# Reshaping a Minibinder Against a Mycoplasma Phosphoesterase

An arginine stood out in one loop of the target, a Mycoplasma phosphoesterase, its long, charged side chain set between a proline and a threonine. A 66-residue minibinder lay across this loop. All structures and outcomes described here were computed, and none came from an assay.

Target sequence: MKKILAISDNHGNKKIVDKILSIEEYDLAIHLGDSEFDSKWANSRFDYAVEGNNDFNGLPLEIKFTFEGLNFLIMHGHTRGIYVHNWDNLPIKIAKQENIDVLIHGHSHIPYIIEKQGVFTSCPGSTTIPRTSDGPTYSVYTIKNRKIYGEIKSIPML

Starting binder: MIRILEPNFNRYDEWLAAWIERDGKIYYANVEMPGRIPDPERGEFVPISKEDFEEIKRLAEEAYRQ

Backbone model:
């Protein structure tokens, strides 16, 4: 069983990122963009990190990788037009078009997990500027027997 | 009465958000939602006046300077 920690859209708040990295157990850490820090900051903390629309750091716009027998595509999503009006359908369409198992993205600041039409799509939400009544969030994914499960985690005040 | 519990600022010292306490309840206000704030414990939004939102921002900036 392997765990992925995903953080997105911290918008220059490094304290909350470091807190989450310190309290969670994970085998892989990914950042879905809009960190607003340079690539050295991101690469020292995350195994994979992408460039968001508020970043000027030269990180990749999209990354494909294989982990635990599943094919992943990660992106911030702004370059593909993912946003608040299509977060629940466009990522599924992209994942199917790209023939990948898992698509994780940022940008919308809307946390969710959808498993539909043979693909798994998710956004961790924003640690800092949420757009839903969930408040600030991040996500953890667990892979067991080549099946992925996810949980959106709320950041409590503390 | 509004109290700032924890302000959140970006790397350029610009206000982004704050955990607040208002009338015994805890909310999370942020720069992108000036007319309503999340109540994460109840999973709902509550409205907030423009005046109270600006007060939250001002108080968060004061707390950050400390």
């Amino acid at each position: 069983m392997k765990k992925i920690l995903a953080i997105s859209d911290n918008h220059g708040n490094k304290k909350i990122v470091d807190k989450i990295l310190s309290i969670e157990e994970y085998d892989l850490a990914i950042h879905l963009g809009d960190s607003e820090f340079d690539s050295k900051w991101a690469n020292s903390r995350f195994d994979y990190a992408v460039e968001g629309n508020n970043d000027f750091n030269g990180l990749p716009l999209e990354i494909k990788f294989t982990f635990e027998g599943l094919n992943f595509l990660i992106m911030h999503g702004h370059t593909r037009g993912i946003y608040v009006h299509n977060w629940d359908n466009l990522p599924i369409k992209i994942a199917k078009q790209e023939n990948i198992d898992v698509l994780i993205h940022g940008h919308s600041h809307i946390p969710y997990i959808i498993e539909k039409q043979g693909v798994f799509t998710s956004c961790p939400g924003s640690t800092t500027i949420p757009r839903t009544s969930d408040g600030p969030t991040y996500s953890v994914y667990t892979i067991k027997n080549r099946k992925i499960y996810g949980e959106i985690k709320s950041i409590p005040m503390l | 009465m509004i109290r700032i519990l924890e302000p959140n600022f970006n790397r350029y010292d610009e206000w982004l958000a704050a955990w607040i306490e208002r009338d015994g309840k805890i909310y999370y206000a942020n720069v992108e939602m000036p007319g309503r704030i999340p109540d994460p414990e109840r999973g709902e939004f509550v409205p907030i006046s423009k005046e109270d939102f600006e007060e939250i921002k001002r108080l968060a900036e004061e707390a950050y300077r400390q």

At the start, binder Glu32 formed a salt bridge with that arginine, Arg131. Binder Tyr28 and Asn30 hydrogen-bonded to the target backbone at Thr128 and Pro130, while binder Pro38, Pro40, Gly43 and Phe45 covered target Thr132 through Gly135. Binder Leu5 and Trp19 rested against target Met157.

Each variant was built from the incumbent, the best design up to that point, and compared with it. Substitutions were carried forward only when a variant became the new incumbent.

## Phenylalanine 9 to serine and glycine 43 to glutamine

The predicted effect of this pair on affinity was detrimental. Binder Phe9 had grazed target Gly12 and Asn13, and the Gly43 backbone had hydrogen-bonded to target Ser133. The variant could not be placed reliably, and neither substitution could be blamed alone.

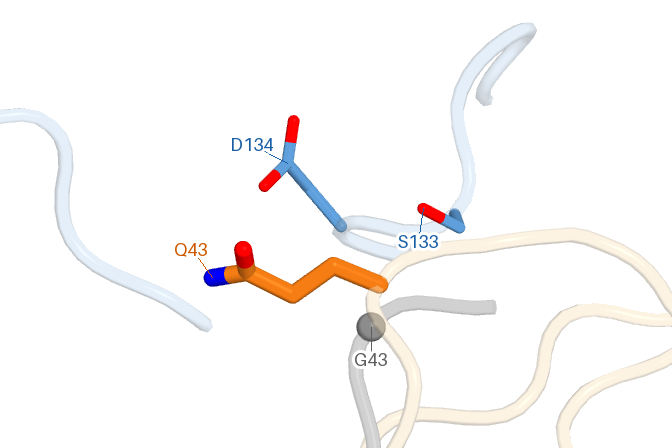
Glycine 43 to glutamine, overlaid on the earlier pose, with the old residue gray, the new one orange, and target Ser133 and Asp134 blue. Only one of the repeated predictions is pictured each time, with dashes for its possible hydrogen bonds; the text counts only contacts that most of the models share.

## Proline 38 to valine and proline 40 to threonine

Within the binder, these changes greatly increased predicted affinity, and the variant became the incumbent. Val38 kept proline's contact with target Ser133 but not Gly135. Thr40 only brushed target Gly135 and Pro136, whereas Pro40 had lain against Asp134 and Gly135. Binder Glu32 also left target Ile129.

These thinner contacts did not explain the gain. Proline restricts the backbone and lacks an amide hydrogen, so replacing it may have relaxed the strand at 38, the loop at 40, or both.

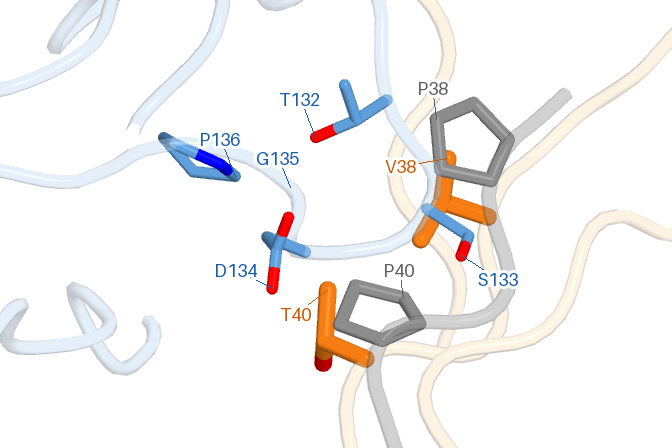
Proline 38 to valine and proline 40 to threonine, beside target Thr132 through Pro136.

## Glycine 43 to lysine

With lysine at 43, the binder's modelled hold tightened, making this the incumbent. The backbone hydrogen bond to target Ser133 persisted. A positive charge near target Asp134 may have helped, but no new contact accounted for the improvement.

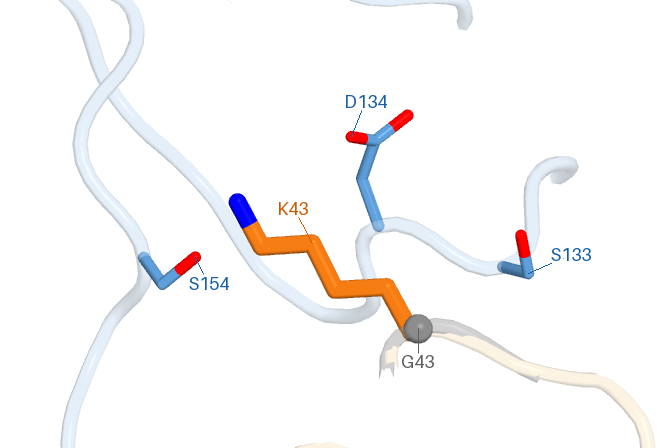
Glycine 43 to lysine, with target Ser133, Asp134 and Ser154.

## Asparagine 10 to phenylalanine

The Phe10 form was predicted to grip the target about as tightly as the incumbent. Asn10, in a binder loop, had only skimmed target His11, and the ring found no lasting partner, so little was lost or gained there.

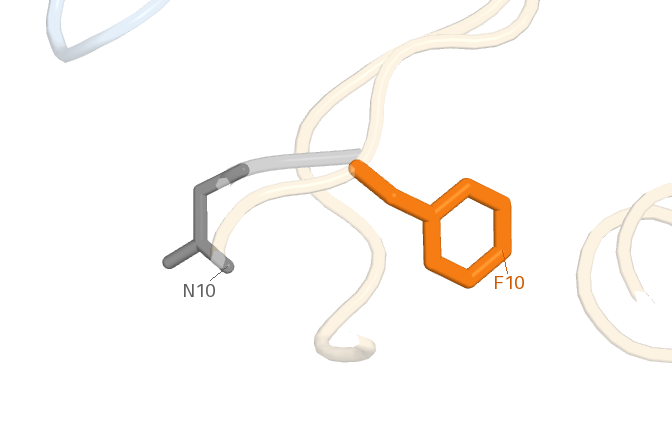
Asparagine 10 to phenylalanine, with the old binder overlaid on the new pose and no target residue near enough to draw.

## Glutamate 6 to tyrosine and isoleucine 26 to methionine

No appreciable effect on affinity was expected from this pair. Both original strand residues had lightly touched target Met157. Tyr6 now leaned on target Leu158 and Met26 on Met157, but extra contact at the potentially mobile end of the target chain apparently added little.

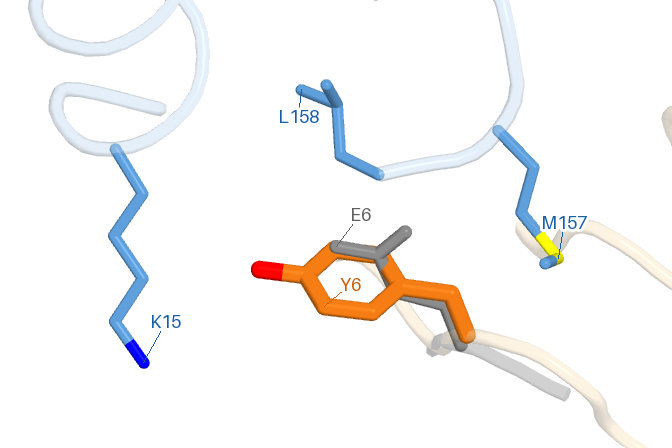
Glutamate 6 to tyrosine, with target Lys15, Met157 and Leu158.

## Tyrosine 28 to glycine and valine 38 to tryptophan

Together, these changes sharply decreased the binder's computed affinity. Gly28 gave up tyrosine's hydrogen bond and its contacts with target Thr128, Pro130 and Pro136, and binder Asn30 lost its bond to the target backbone. Trp38 spread over target Ser133 through Pro136. Removing the tyrosine was a plausible cause, although tryptophan's bulk could also have contributed.

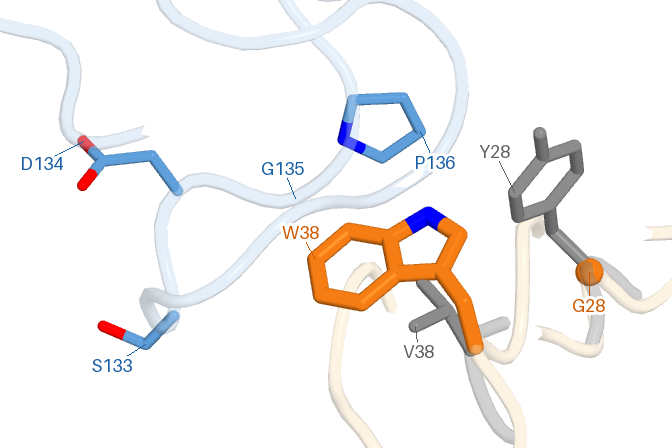
Tyrosine 28 to glycine and valine 38 to tryptophan, with target Ser133 through Pro136 and the old binder overlaid on the new pose.

## Tyrosine 28 to phenylalanine

With phenylalanine at this strand position, the predicted hold loosened. The ring still met target Pro130 and Pro136, but both the hydrogen bond and the packing with Thr128 disappeared. Because only a hydroxyl had been removed, this variant suggested that tyrosine did two jobs: covering the prolines and tethering the ring to the target backbone.

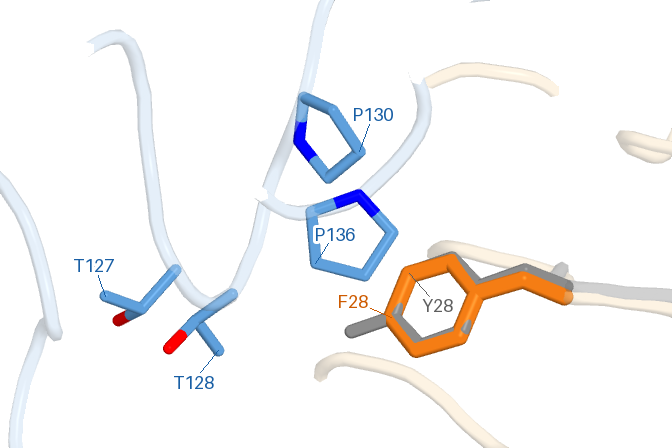
Tyrosine 28 to phenylalanine, with target Thr127, Thr128, Pro130 and Pro136.

## Lysine 43 to arginine and phenylalanine 45 to tyrosine

This form was predicted to grip less tightly. Arg43 kept the backbone bond to target Ser133 and added a salt bridge with Asp134. On the same binder strand, Tyr45 retained its packing and added hydrogen bonds to the backbone of target Arg131, Thr132 and Ser133. The contacts did not explain the loss, though polar groups must shed water to bond, and that cost may have gone unrepaid.

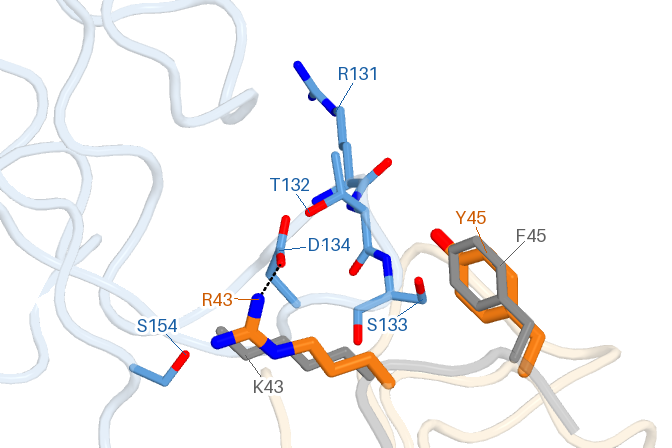
Lysine 43 to arginine and phenylalanine 45 to tyrosine, with target Arg131 through Asp134.

## Leucine 5 to isoleucine

The expected effect of isoleucine on affinity was negligible. Leu5, on the binder's first strand, had rested against target Met157, whereas Ile5 made no consistent contact. That interaction therefore seemed dispensable.

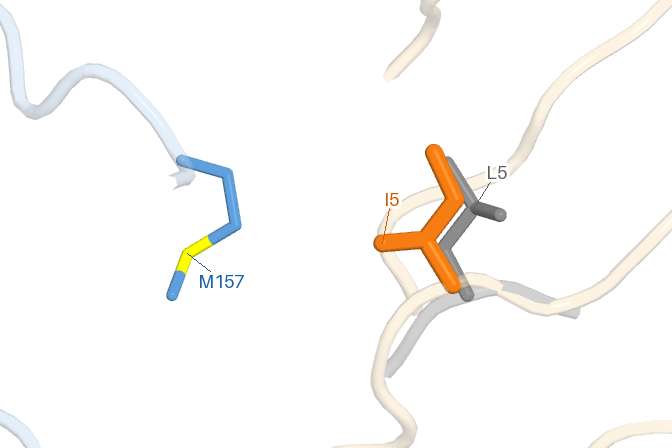
Leucine 5 to isoleucine, with target Met157.

## Leucine 5 to phenylalanine

Within the binder, the change to phenylalanine left predicted affinity about the same. Phe5 preserved the contact with target Met157, which binder Ile26 also engaged, and binder Leu16 reached target Ile129. More nonpolar surface near Met157 again brought no evident reward.

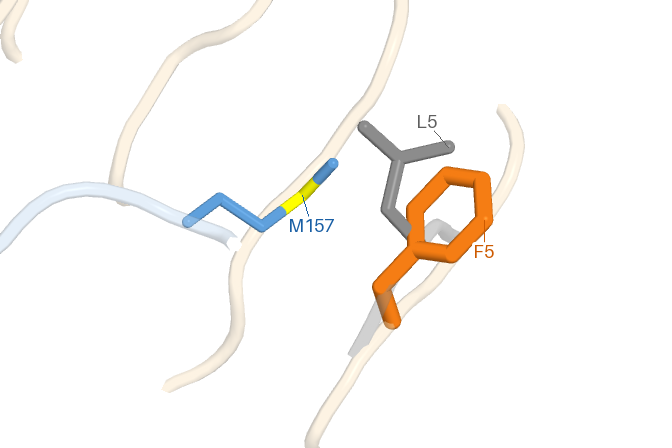
Leucine 5 to phenylalanine, with target Met157.

## Glutamate 32 to tryptophan

With tryptophan in this binder loop, the modelled hold was essentially unchanged. The salt bridge to target Arg131 gave way to contacts with His109, Ile129 and Arg131. Either the broad ring compensated for the charge pair, or that pair had been worth little.

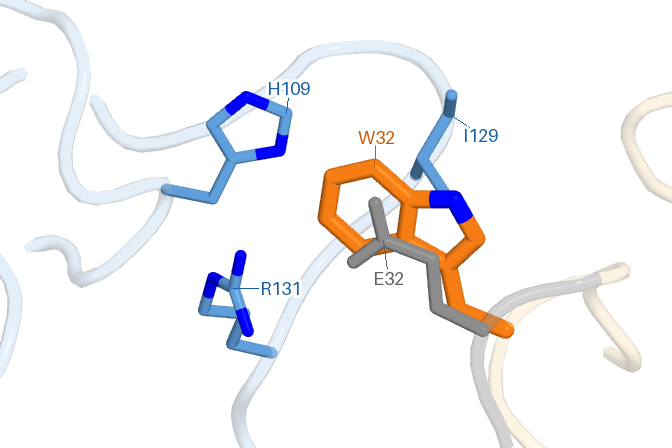
Glutamate 32 to tryptophan, with target His109, Ile129 and Arg131.

## Isoleucine 26 to lysine

The Lys26 form was expected to grip about as tightly as the incumbent. Like isoleucine, lysine only grazed target Met157, and its charge could presumably remain in water at the edge of the interface.

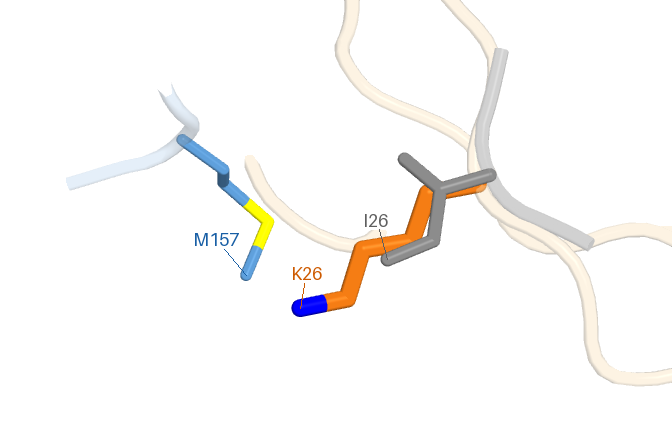
Isoleucine 26 to lysine, with target Met157.

## Asparagine 10 to glutamine and tyrosine 28 to asparagine

The computed effect of this pair on affinity was severely detrimental. Gln10 brushed target His11, Glu36 and Ile129, while Asn28 exchanged all of tyrosine's contacts for one with target Arg131. The binder shifted, its Leu5 leaving target Met157 and its Val38 leaving target Ser133. Given the earlier results, position 28 was the likelier cause, though this variant did not isolate it.

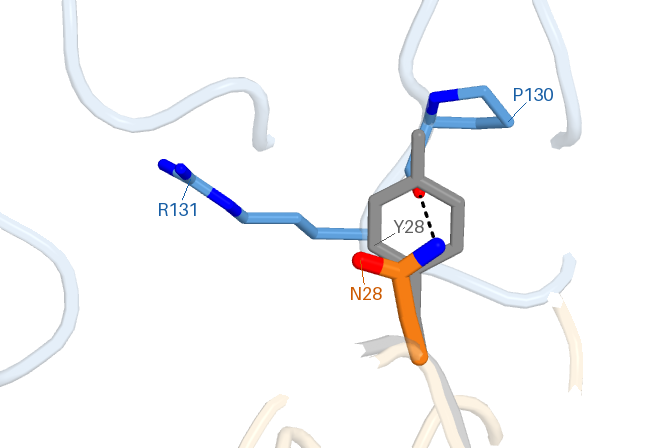
Tyrosine 28 to asparagine, with target Pro130 and Arg131 and the old binder overlaid on the new pose.

## Glutamate 32 to arginine

This charge reversal did not appreciably alter the binder's predicted affinity. Arg32 lay against target Ile129 and put a positive charge near Arg131, where the salt bridge had been. Such tolerance suggested that charge mattered little here, perhaps because water screened it.

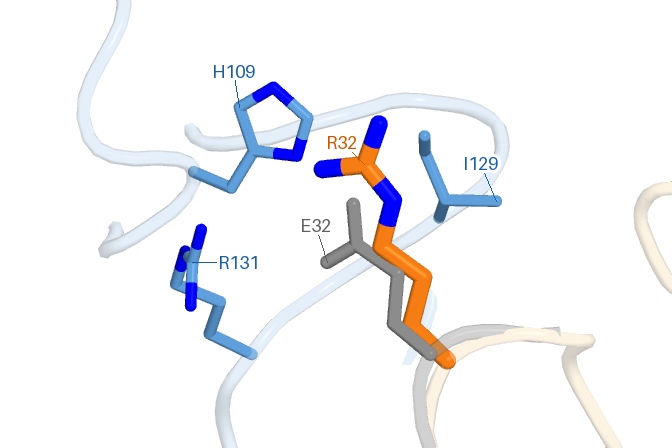
Glutamate 32 to arginine, with target His109, Ile129 and Arg131.

## Glutamate 32 to aspartate

With aspartate, the computed hold stayed much the same. The shorter acid still formed a salt bridge with target Arg131. Acidic, basic and aromatic side chains had thus performed alike at this position.

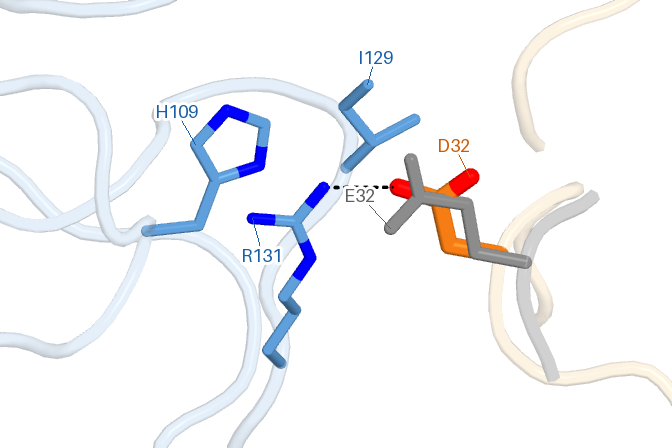
Glutamate 32 to aspartate, with target His109, Ile129 and Arg131.

## Valine 38 to glycine

The Gly38 form was predicted to grip far less tightly. Valine's contact with target Ser133 vanished, and a new salt bridge from binder Lys43 to target Asp134 did not make up for it. Valine's branched side chain favors strands, whereas glycine is flexible, so the substitution probably cost local rigidity as well as packing.

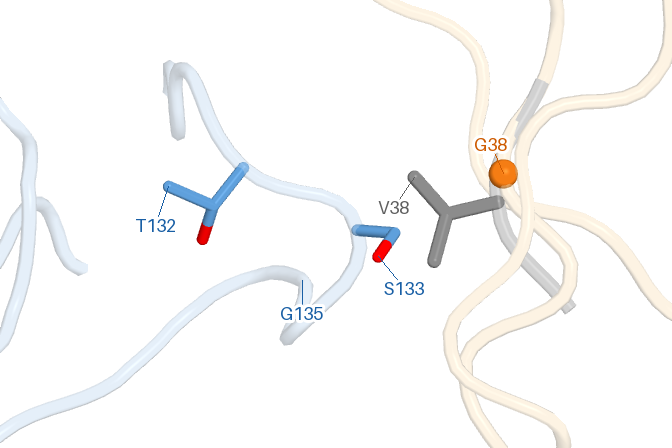
Valine 38 to glycine, with target Thr132, Ser133 and Gly135.

## Alanine 17 to histidine and lysine 43 to glutamate

The predicted effect of these substitutions was strongly detrimental. Binder Ala17 had lightly touched target Thr128, and the Lys43 backbone had bonded to target Ser133, but no dependable placement emerged for the variant. Crowding by histidine and repulsion between glutamate and target Asp134 were both possible explanations.

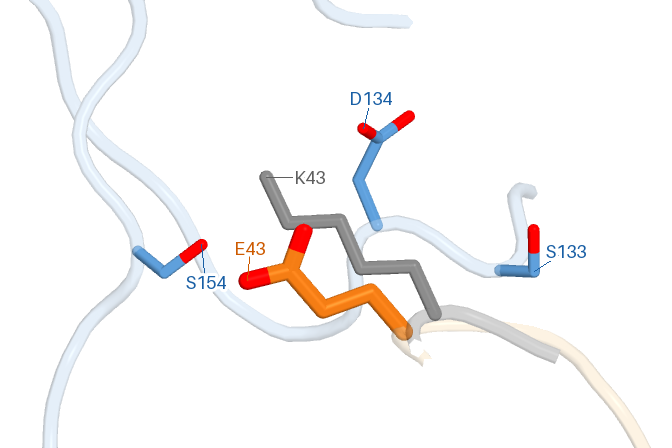
Lysine 43 to glutamate, overlaid on the earlier pose, with target Ser133, Asp134 and Ser154.

## Leucine 16 to asparagine

Within the binder's second strand, this change increased predicted affinity, and the variant became the incumbent. Leucine had rested against target His11 and Thr128, whereas asparagine hydrogen-bonded to the His11 backbone and contacted Ile129. Binder Asn8 also bonded to that backbone, the binder's Arg11 backbone bonded to target Glu36, and binder Ala17 settled against target Thr128. An amide apparently suited the available target backbone better than a hydrocarbon did.

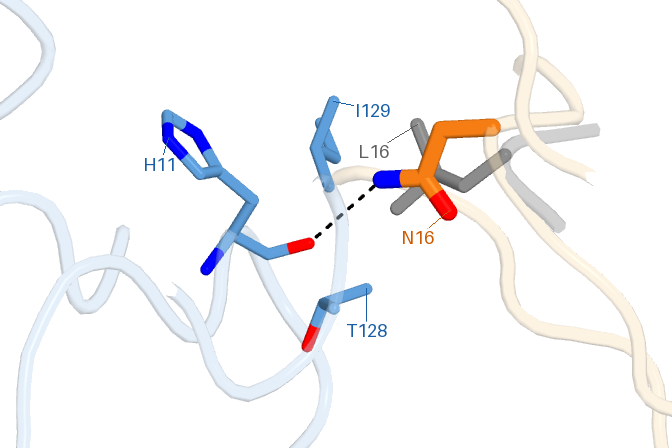
Leucine 16 to asparagine, with target His11, Thr128 and Ile129.

## Alanine 17 to asparagine

With asparagine at 17, the modelled hold loosened greatly. Asn17 replaced alanine's packing against target Thr128 with a hydrogen bond to its backbone. Although other bonds appeared elsewhere, binder Asn8 lost its bond to target His11 and its contacts with Asn13 and Thr128. The larger side chain may have disturbed a closely fitted patch.

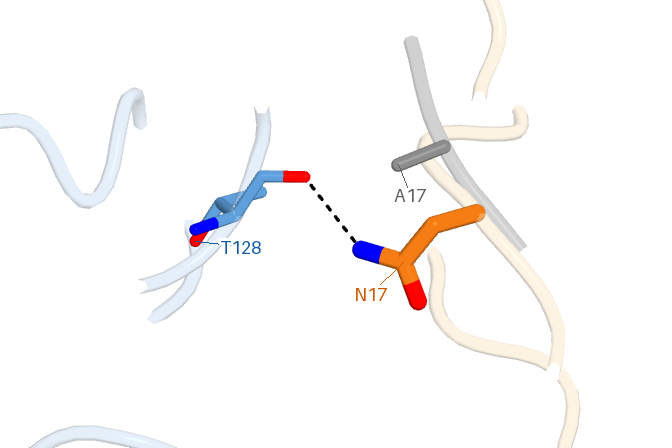
Alanine 17 to asparagine, with target Thr128.

## The resulting design

The best design overall was the Asn16 variant, which also carried proline 38 to valine, proline 40 to threonine and glycine 43 to lysine. It was predicted to bind far better than the starting binder, and its interface was modelled with confidence.

Final binder: MIRILEPNFNRYDEWNAAWIERDGKIYYANVEMPGRIVDTERKEFVPISKEDFEEIKRLAEEAYRQ

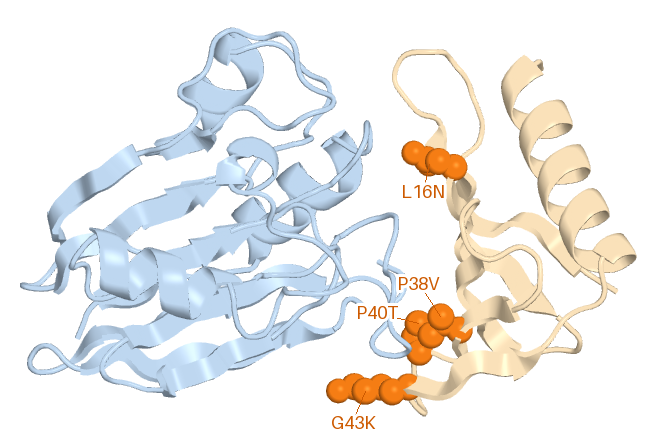
The final complex, with the target pale blue, the binder pale orange, and side chains that differ from the start as orange spheres.

## What the target wanted from a binder

The predictions favored a binder that followed the target loop from Thr128 to Pro136 and bonded to its backbone. Binder position 28 called for tyrosine, with a ring for the target's prolines and a hydroxyl for Thr128. Asparagine at 16 supplied another backbone bond, to target His11, while neighboring position 17 did best as a small alanine. Around target Ser133, the favored binder combination was valine at 38, lysine at 43 and phenylalanine at 45, along with threonine at 40, whose separate contribution was never tested.

Binder positions 5, 10, 26 and 32 tolerated substitution without predicted gain, even where a conspicuous salt bridge was broken. The predictions argued against replacing Tyr28, putting glycine at 38 or enlarging Ala17. They also cautioned against adding polar contacts for their own sake, since Asn17 and the pairing of Arg43 with Tyr45 each made new bonds yet weakened modelled binding.